Scientist: The surface this minibinder covers on its target, an MbtH domain protein, is mostly beta strands and their neighbouring loops, with a little helix.

The target sequence is MNELVQRLSTGEHPVEVSLRPEKTAAALKERIDLGYVHIKFTNTRGGTELSVKLDGDACELGQADFDQPNGTVHLVGELILNYVKVRCVADIDLTTLEGTGHLDPLAELSPADTLAK

The starting binder is GEEEESMGELKQYILLKIIRINLETGEVEEEEPENVYFFTKKVAALYAKEEVEYYDLSIVILIVRSEETGKLYLVIWDKKTNKYTVIEL

Structure prediction before any mutation:
């Protein structure tokens, strides 16, 4: 399995939400409503920034207030990273737009298998 | 030509290069970021839009590689048209 995938799948890692031009909780809510988020793992060289296709049924927005802001959100989604289908799980504090996250490997893909699609 | 790609399809693209163009100043900057990944070309285009807005640029060009096909693409966001274009290399 790819070394980066293994690294980000072991333990919890510092993450932040990558948002531009404004890094605000309201902007995060907009991305969540569109079904994606950019999660940056900050403890790799240069960082590792992943666009994550959110699983709305698995995300937990709870009592979070995206306008004040306050609260924490639980974000869950999927992507393919270096031929590994992974789940990305992140808990984000809305006041900082930072938190912790990790990957869960779901399936290893081969270039031949992906090309067949 | 433009290529439409559903937000619901899960694909893998790795960002190889960002080209930032400011037509007001004539400045062009390039960056080769590490470990930036997109699940669709449209999401890459939205990333380029965010770069245009963040740096107050005219055009951002991303060079991305499909991990599914190995093909290279230019993903371009143009502030003037407020649209993106995808060009297969």
């Amino acid at each position: 399995m790819n070394e980066l995938v293994q690294r980000l799948s072991t333990g919890e890692h510092p993450v932040e939400v990558s948002l531009r031009p404004e890094k605000t909780a309201a902007a995060l809510k907009e991305r969540i409503d569109l079904g994606y988020v950019h999660i940056k793992f900050t403890n790799t060289r240069g960082g590792t920034e992943l666009s994550v296709k959110l699983d709305g049924d698995a995300c937990e927005l709870g009592q979070a207030d995206f306008d004040q802001p306050n609260g924490t959100v639980h974000l869950v989604g999927e992507l393919i990273l270096n031929y590994v289908k992974v789940r990305c799980v992140a808990d984000i504090d809305l006041t900082t737009l930072e938190g912790t996250g990790h990957l869960d490997p779901l399936a290893e893909l081969s270039p031949a298998d992906t090309l067949a699609k | 030509g433009e290529e439409e790609e559903s937000m619901g399809e899960l694909k893998q693209y790795i960002l190889l290069k960002i080209i930032r163009i400011n037509l007001e100043t004539g400045e062009v900057e390039e960056e080769e970021p590490e470990n930036v990944y997109f699940f669709t070309k449209k999401v890459a285009a939205l990333y380029a839009k965010e770069e245009v807005e963040y740096y107050d640029l005219s055009i951002v060009i991303l060079i991305v590689r499909s991990e599914e096909t190995g093909k290279l693409y230019l993903v371009i966001w143009d502030k003037k048209t407020n649209k993106y274009t995808v060009i297969e290399l």

Each step makes a mutation in the parent sequence, meaning the best design so far. What do the comparisons rest on?

Colleague: Every structure and outcome here is computed, and nothing is measured.

Scientist: Binder Leu10, in a loop, rests against target Glu78, Leu79, Ile80 and Lys85. Is Leu10Asp deleterious to binding?

Colleague: Yes, it is predicted to be deleterious, so leucine stays. The variant has no reliable placement on the target. Aspartate probably gives up hydrophobic contact while bringing a negative charge close to target Glu78.

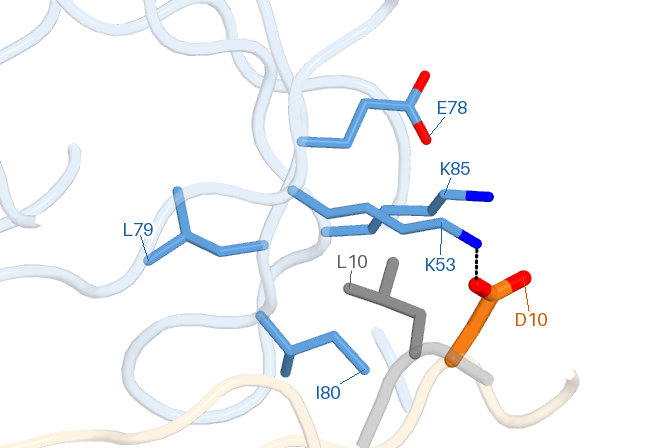
Leu10Asp, with the old side chain gray, the new one orange, and target residues including Glu78, Leu79 and Ile80 blue. Dashes in these pictures mark polar contacts in a single prediction; some don't hold up in repeat predictions, and the text doesn't count them.

Scientist: Val36, in the binder's third strand, touches target Glu49. Can Val36Leu be regarded as beneficial?

Colleague: No, the prediction is that it is detrimental, and valine is kept. No dependable bound structure emerges. Beta-branched valine suits a strand, and the longer leucine may fit less well where the binder's strand meets the target's.

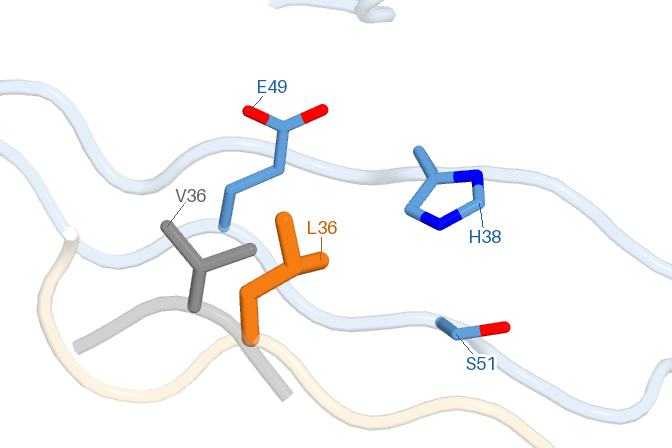
Val36Leu with target His38, Glu49 and Ser51.

Scientist: Binder Glu9 is a loop residue without a consistent target contact. Does Glu9Asp help or hurt?

Colleague: Neither, as modelled, so the parent sequence stands. Aspartate only grazes target Lys53. Shortening a peripheral side chain while keeping its charge presumably changes little.

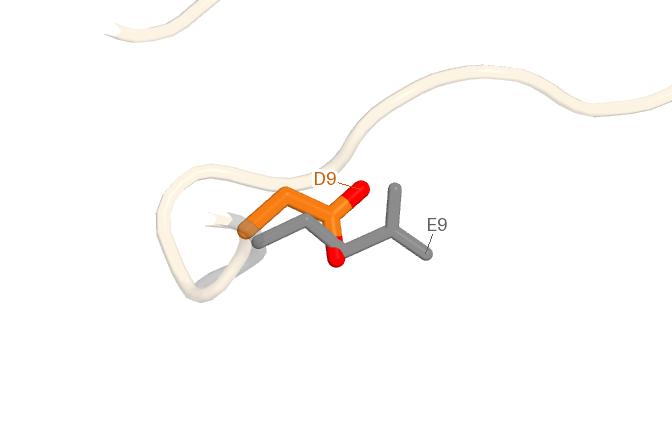
Glu9Asp, with no target residue near enough to draw.

Scientist: Binder Tyr37, in the third strand, makes backbone hydrogen bonds with target Glu49 and Ser51 and lies against Leu50 and Leu81. Evaluate Tyr37Met: better binder, worse binder, or equivalent?

Colleague: A worse binder by prediction, so tyrosine remains. The variant's position is too uncertain to assign contacts. Methionine offers the same backbone groups, which suggests that the ring's fit against the target leucines helps hold the paired strands together.

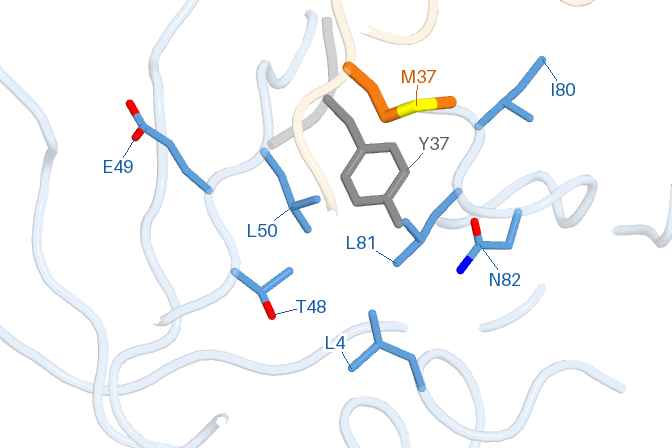
Tyr37Met with target residues including Glu49, Leu50 and Leu81.

Scientist: Glu68, in a binder loop, contacts target Thr114. How does Glu68Lys alter recognition of the target?

Colleague: Predicted recognition worsens, and the mutation is dropped. The complex has no convincing arrangement. The charge reversal may matter, but the contact with an uncharged threonine does not explain the result.

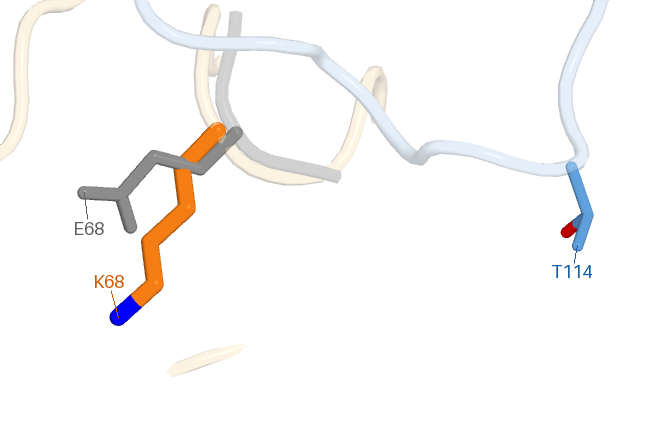
Glu68Lys beside target Thr114.

Scientist: Gln12, in the binder's first strand, touches target Ile80 and hydrogen-bonds to the backbone of Leu81, Asn82 and Tyr83. Is Gln12Glu predicted to strengthen or weaken binding?

Colleague: To strengthen it greatly, and this variant becomes the parent sequence. Glu12 lies against target Ile80 and Leu81 and hydrogen-bonds to the backbone of Asn82 and Tyr83. Glutamate has glutamine's reach, but its charged carboxylate is a stronger hydrogen-bond acceptor, which probably suits backbone NH groups in this target loop.

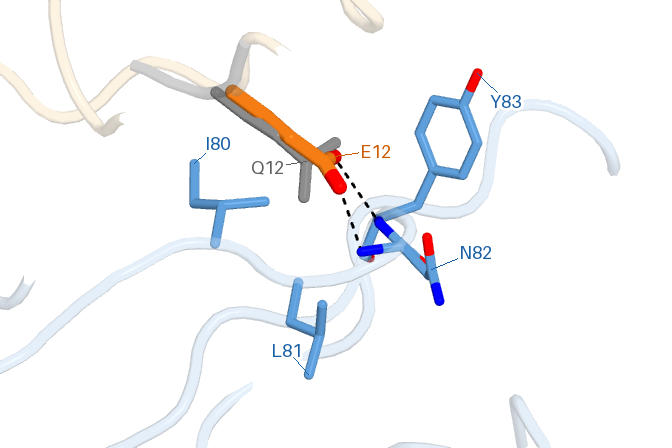
Gln12Glu with target Ile80, Leu81, Asn82 and Tyr83.

Scientist: Binder Glu67, in a loop, leans on target Tyr83 and hydrogen-bonds to it through its own backbone. Is Glu67Phe deleterious?

Colleague: No, it is predicted to be neutral, and it is not carried forward. Phenylalanine contacts target Asn82 and Tyr83 without that hydrogen bond, while a salt bridge appears between binder Glu34 and target Arg45. The gains and losses may cancel.

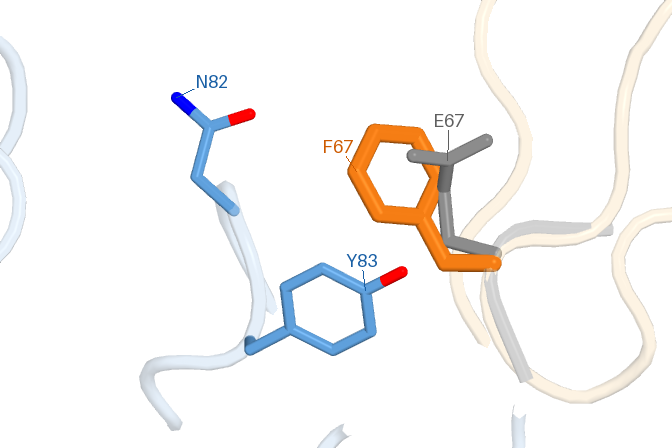
Glu67Phe beside target Asn82 and Tyr83.

Scientist: Leu46, in the binder's first helix, sits against target Tyr36. Can Leu46Ile be considered beneficial?

Colleague: No, the computed effect is detrimental, so leucine stays. Isoleucine still meets target Tyr36, and binder Leu10 picks up contact with target Lys85, so the contacts give no clear cause. Beta branching may be less comfortable in this helix.

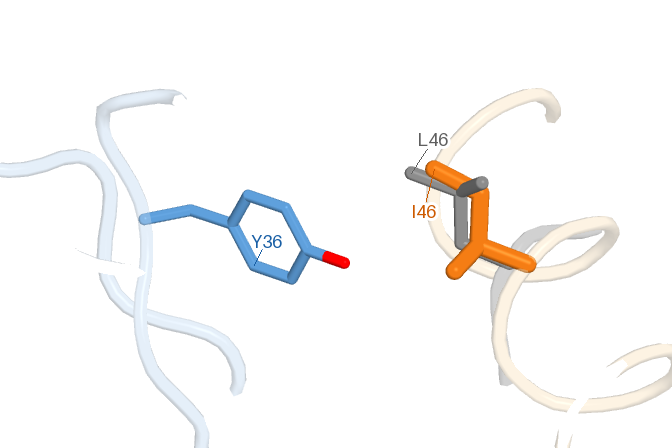
Leu46Ile beside target Tyr36.

Scientist: Binder Asn35, a loop residue just before the third strand, touches target Thr48 and pairs backbone to backbone with Glu49. Does Asn35Tyr help or hurt?

Colleague: Neither in the predictions, and asparagine is retained. Tyrosine keeps those interactions, although binder Met7 loses touch with target Tyr36. Position 35 seems to contribute mainly through its backbone, which would leave some freedom for the side chain.

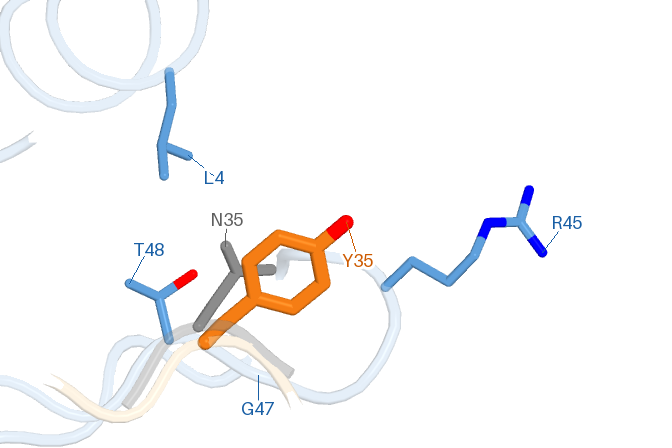
Asn35Tyr with target Leu4, Arg45, Gly47 and Thr48.

Scientist: Binder Glu12 now reaches past target Ile80 and Leu81 to the backbone of Asn82 and Tyr83. Does Glu12Ser make a better, worse or equivalent binder?

Colleague: A far worse one is expected, so glutamate stays. Serine touches target Ile80 and hydrogen-bonds to its backbone, and binder Leu10 gains contact with target Lys85. The bonds to target Asn82 and Tyr83 are gone, however. Serine apparently lacks both the length and the charge that this loop favors.

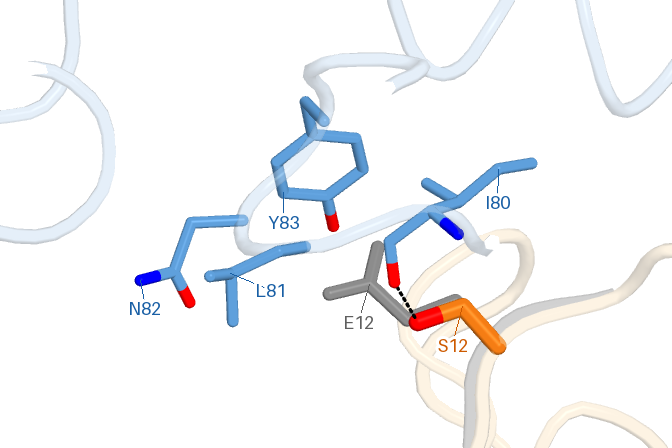
Glu12Ser with target Ile80, Leu81, Asn82 and Tyr83.

Scientist: Binder Phe38, in the third strand, lies against the target's His38. How does Phe38Lys alter recognition?

Colleague: Modelled recognition worsens sharply, and the parent sequence is unchanged. The variant cannot be placed with confidence. A flexible, charged side chain is probably a poor substitute for a flat, nonpolar ring here.

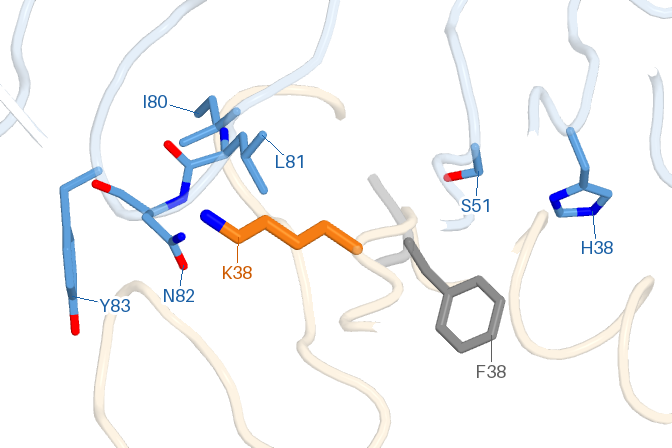
Phe38Lys, overlaid on the parent sequence's pose, with target residues including His38, Ser51 and Ile80.

Scientist: Binder Glu67 still has its contact and backbone hydrogen bond with target Tyr83. Is Glu67Trp predicted to strengthen or weaken binding?

Colleague: To weaken it, so it is set aside. Tryptophan keeps the hydrogen bond and touches target Asn82 as well as Tyr83, which leaves the loss unexplained by contacts. Since phenylalanine is tolerated, the larger indole may be awkward to accommodate.

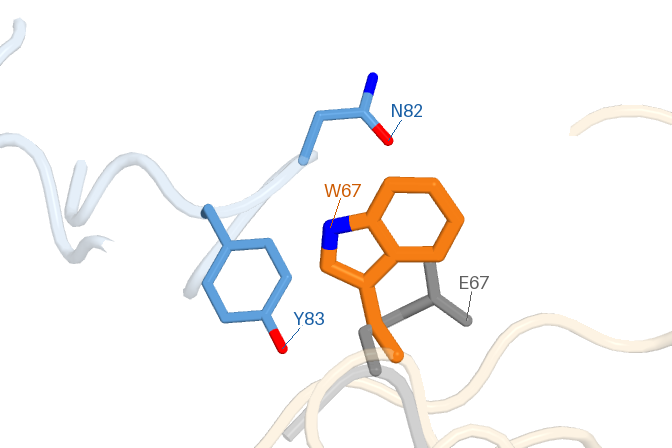
Glu67Trp beside target Asn82 and Tyr83.

Scientist: Binder Lys11, in a loop, only brushes target Ile80. Is Lys11Asp deleterious?

Colleague: Yes, according to the prediction, and lysine stays. Aspartate brushes the same residue, and binder Val43 gains contact with target Tyr36, so no lost contact accounts for it. A short acidic side chain might unsettle the loop leading into binder Glu12, which is also negative.

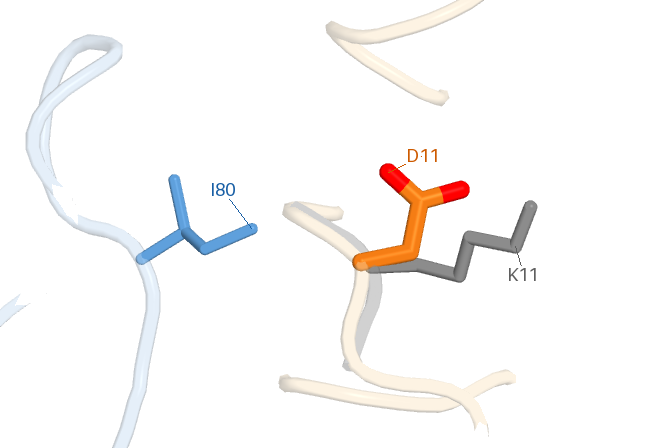
Lys11Asp near target Ile80.

Scientist: Phe38His puts a different ring where binder Phe38 meets target His38. Can it be regarded as beneficial?

Colleague: No, it is predicted to be highly detrimental, so phenylalanine remains. There is no trustworthy bound arrangement. Histidine is aromatic but smaller and more polar. Together with the lysine result, this suggests that the position needs a broad hydrophobic surface.

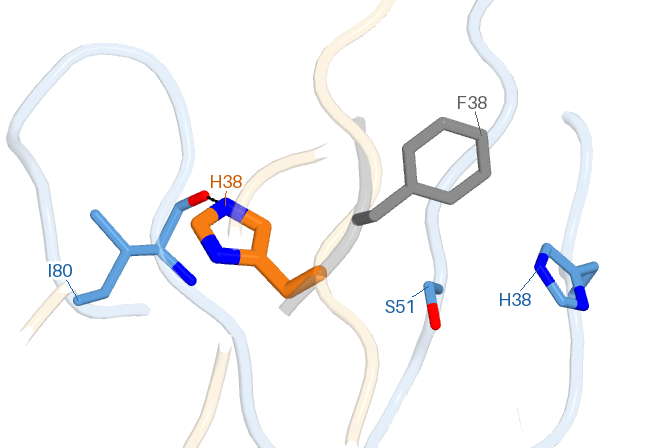
Phe38His with target His38, Ser51 and Ile80.

Scientist: In the current parent sequence, binder Leu10 nestles among target Lys53, Glu78, Leu79 and Ile80. Does Leu10Arg help or hurt?

Colleague: It hurts predicted binding badly and is discarded. The variant's placement is unresolved. Arginine could in principle pair with target Glu78, but both charges fare poorly here, so the site probably prefers a compact hydrophobic group.

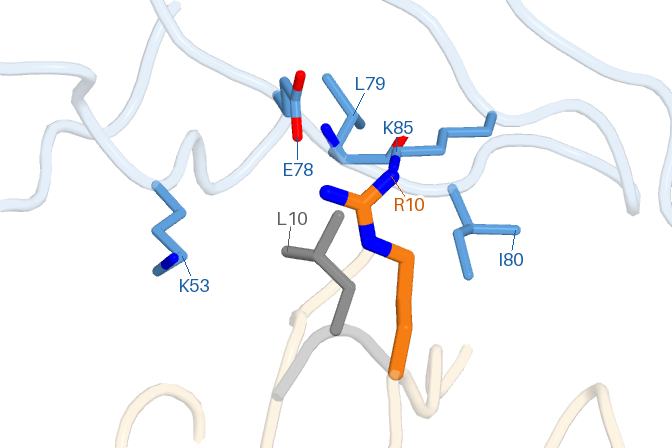
Leu10Arg, overlaid on the parent sequence's pose, with target Lys53, Glu78, Leu79, Ile80 and Lys85.

Scientist: Glu67Lys reverses the charge of the binder loop residue that leans on target Tyr83. Is that a better binder, a worse one, or equivalent?

Colleague: A better binder as computed, and it becomes the parent sequence, carrying Glu12 along. Lysine keeps the contact and backbone hydrogen bond with target Tyr83 and adds a hydrogen bond to Asn82. That bond is a plausible cause, since phenylalanine and tryptophan also remove the negative charge without any improvement.

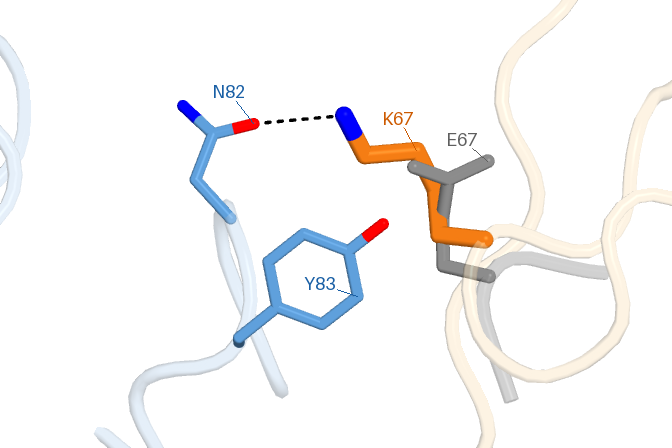
Glu67Lys beside target Asn82 and Tyr83.

Scientist: Binder Phe39, in the loop after the third strand, contacts target Tyr36, Ser51, Val52 and Lys53, and its backbone hydrogen-bonds to Ser51. How does Phe39Ile change recognition?

Colleague: Recognition is predicted to worsen, so phenylalanine is kept. Isoleucine retains the hydrogen bond and touches target Ser51, Lys53 and Leu79, but loses Tyr36 and Val52. Binder Val43 gains contact with target Tyr36, seemingly without compensating. The ring probably spans this patch better than a short, branched side chain.

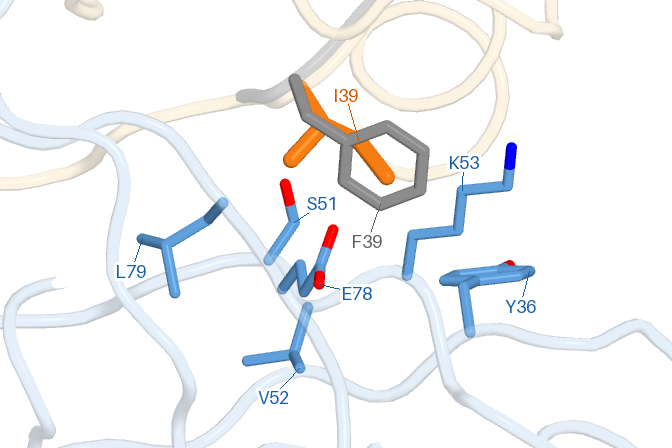
Phe39Ile with target residues including Tyr36, Ser51, Val52, Lys53 and Leu79.

Scientist: Binder Met7, in a loop, rests on target Tyr36. Is Met7Leu expected to strengthen or weaken binding?

Colleague: Neither; predicted binding stays about the same, and methionine remains. Leucine contacts target Gly35 instead. The methionine's contact with target Tyr36 looks dispensable, as the Asn35Tyr step also suggests.

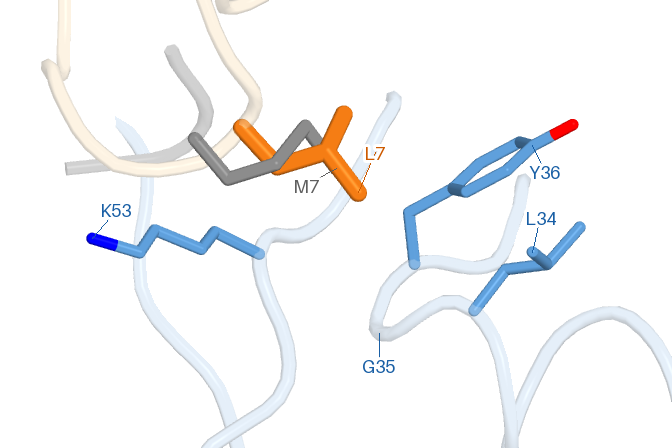
Met7Leu with target Leu34, Gly35, Tyr36 and Lys53.

Scientist: Binder Lys11 still makes only glancing contact with target Ile80. Is Lys11Arg deleterious?

Colleague: No, the modelled effect is neutral, and the parent sequence stands. Arginine just skims target Ile80 and Lys117. Given the aspartate result, a long, positive side chain may suit this position even with little direct contact.

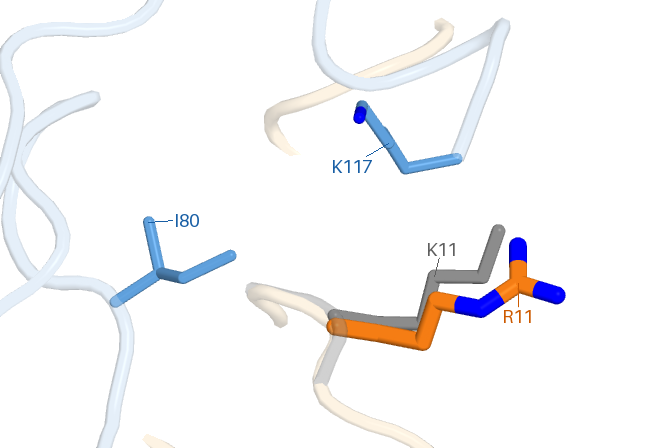
Lys11Arg near target Ile80 and Lys117.

Scientist: Which design comes out best overall?

Colleague: The one carrying Gln12Glu and Glu67Lys. It is predicted to bind far better than the starting binder, and its interface is modelled with confidence.

Its sequence is GEEEESMGELKEYILLKIIRINLETGEVEEEEPENVYFFTKKVAALYAKEEVEYYDLSIVILIVRSKETGKLYLVIWDKKTNKYTVIEL

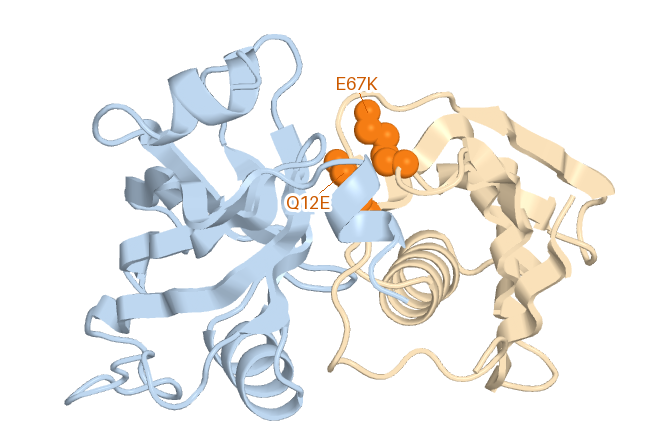
The whole final complex, with the target pale blue, the binder pale orange, and the side chains changed by Gln12Glu and Glu67Lys as orange spheres.

Scientist: What does this target want from a binder?

Colleague: The predictions favor a binder strand that pairs with the backbone of target Glu49 and Ser51, supported by well-fitted side chains. Binder Val36 is preferred to leucine, and aromatic rings follow it: Tyr37 against target Leu50 and Leu81, Phe38 against target His38, and Phe39 across target Tyr36 and Val52. Leucine is favored at binder position 10, beside target Leu79 and Ile80, and at position 46, against target Tyr36.

At the target's Asn82 and Tyr83 loop, they favor long, charged side chains that can hydrogen-bond: glutamate at binder position 12 above all, and lysine at 67. Binder Glu50 and Glu51 also form modelled salt bridges with target Arg31 and Arg20, respectively, though no step tests them.

Binder positions 7, 9 and 35 tolerate the mutations tried, and 11 accepts arginine. The predictions argue against a charge at 10, aspartate at 11, a short side chain at 12, isoleucine at 46, tryptophan at 67 and lysine at 68. They also disfavor giving up the rings at 37 and 39 and, especially, making 38 polar.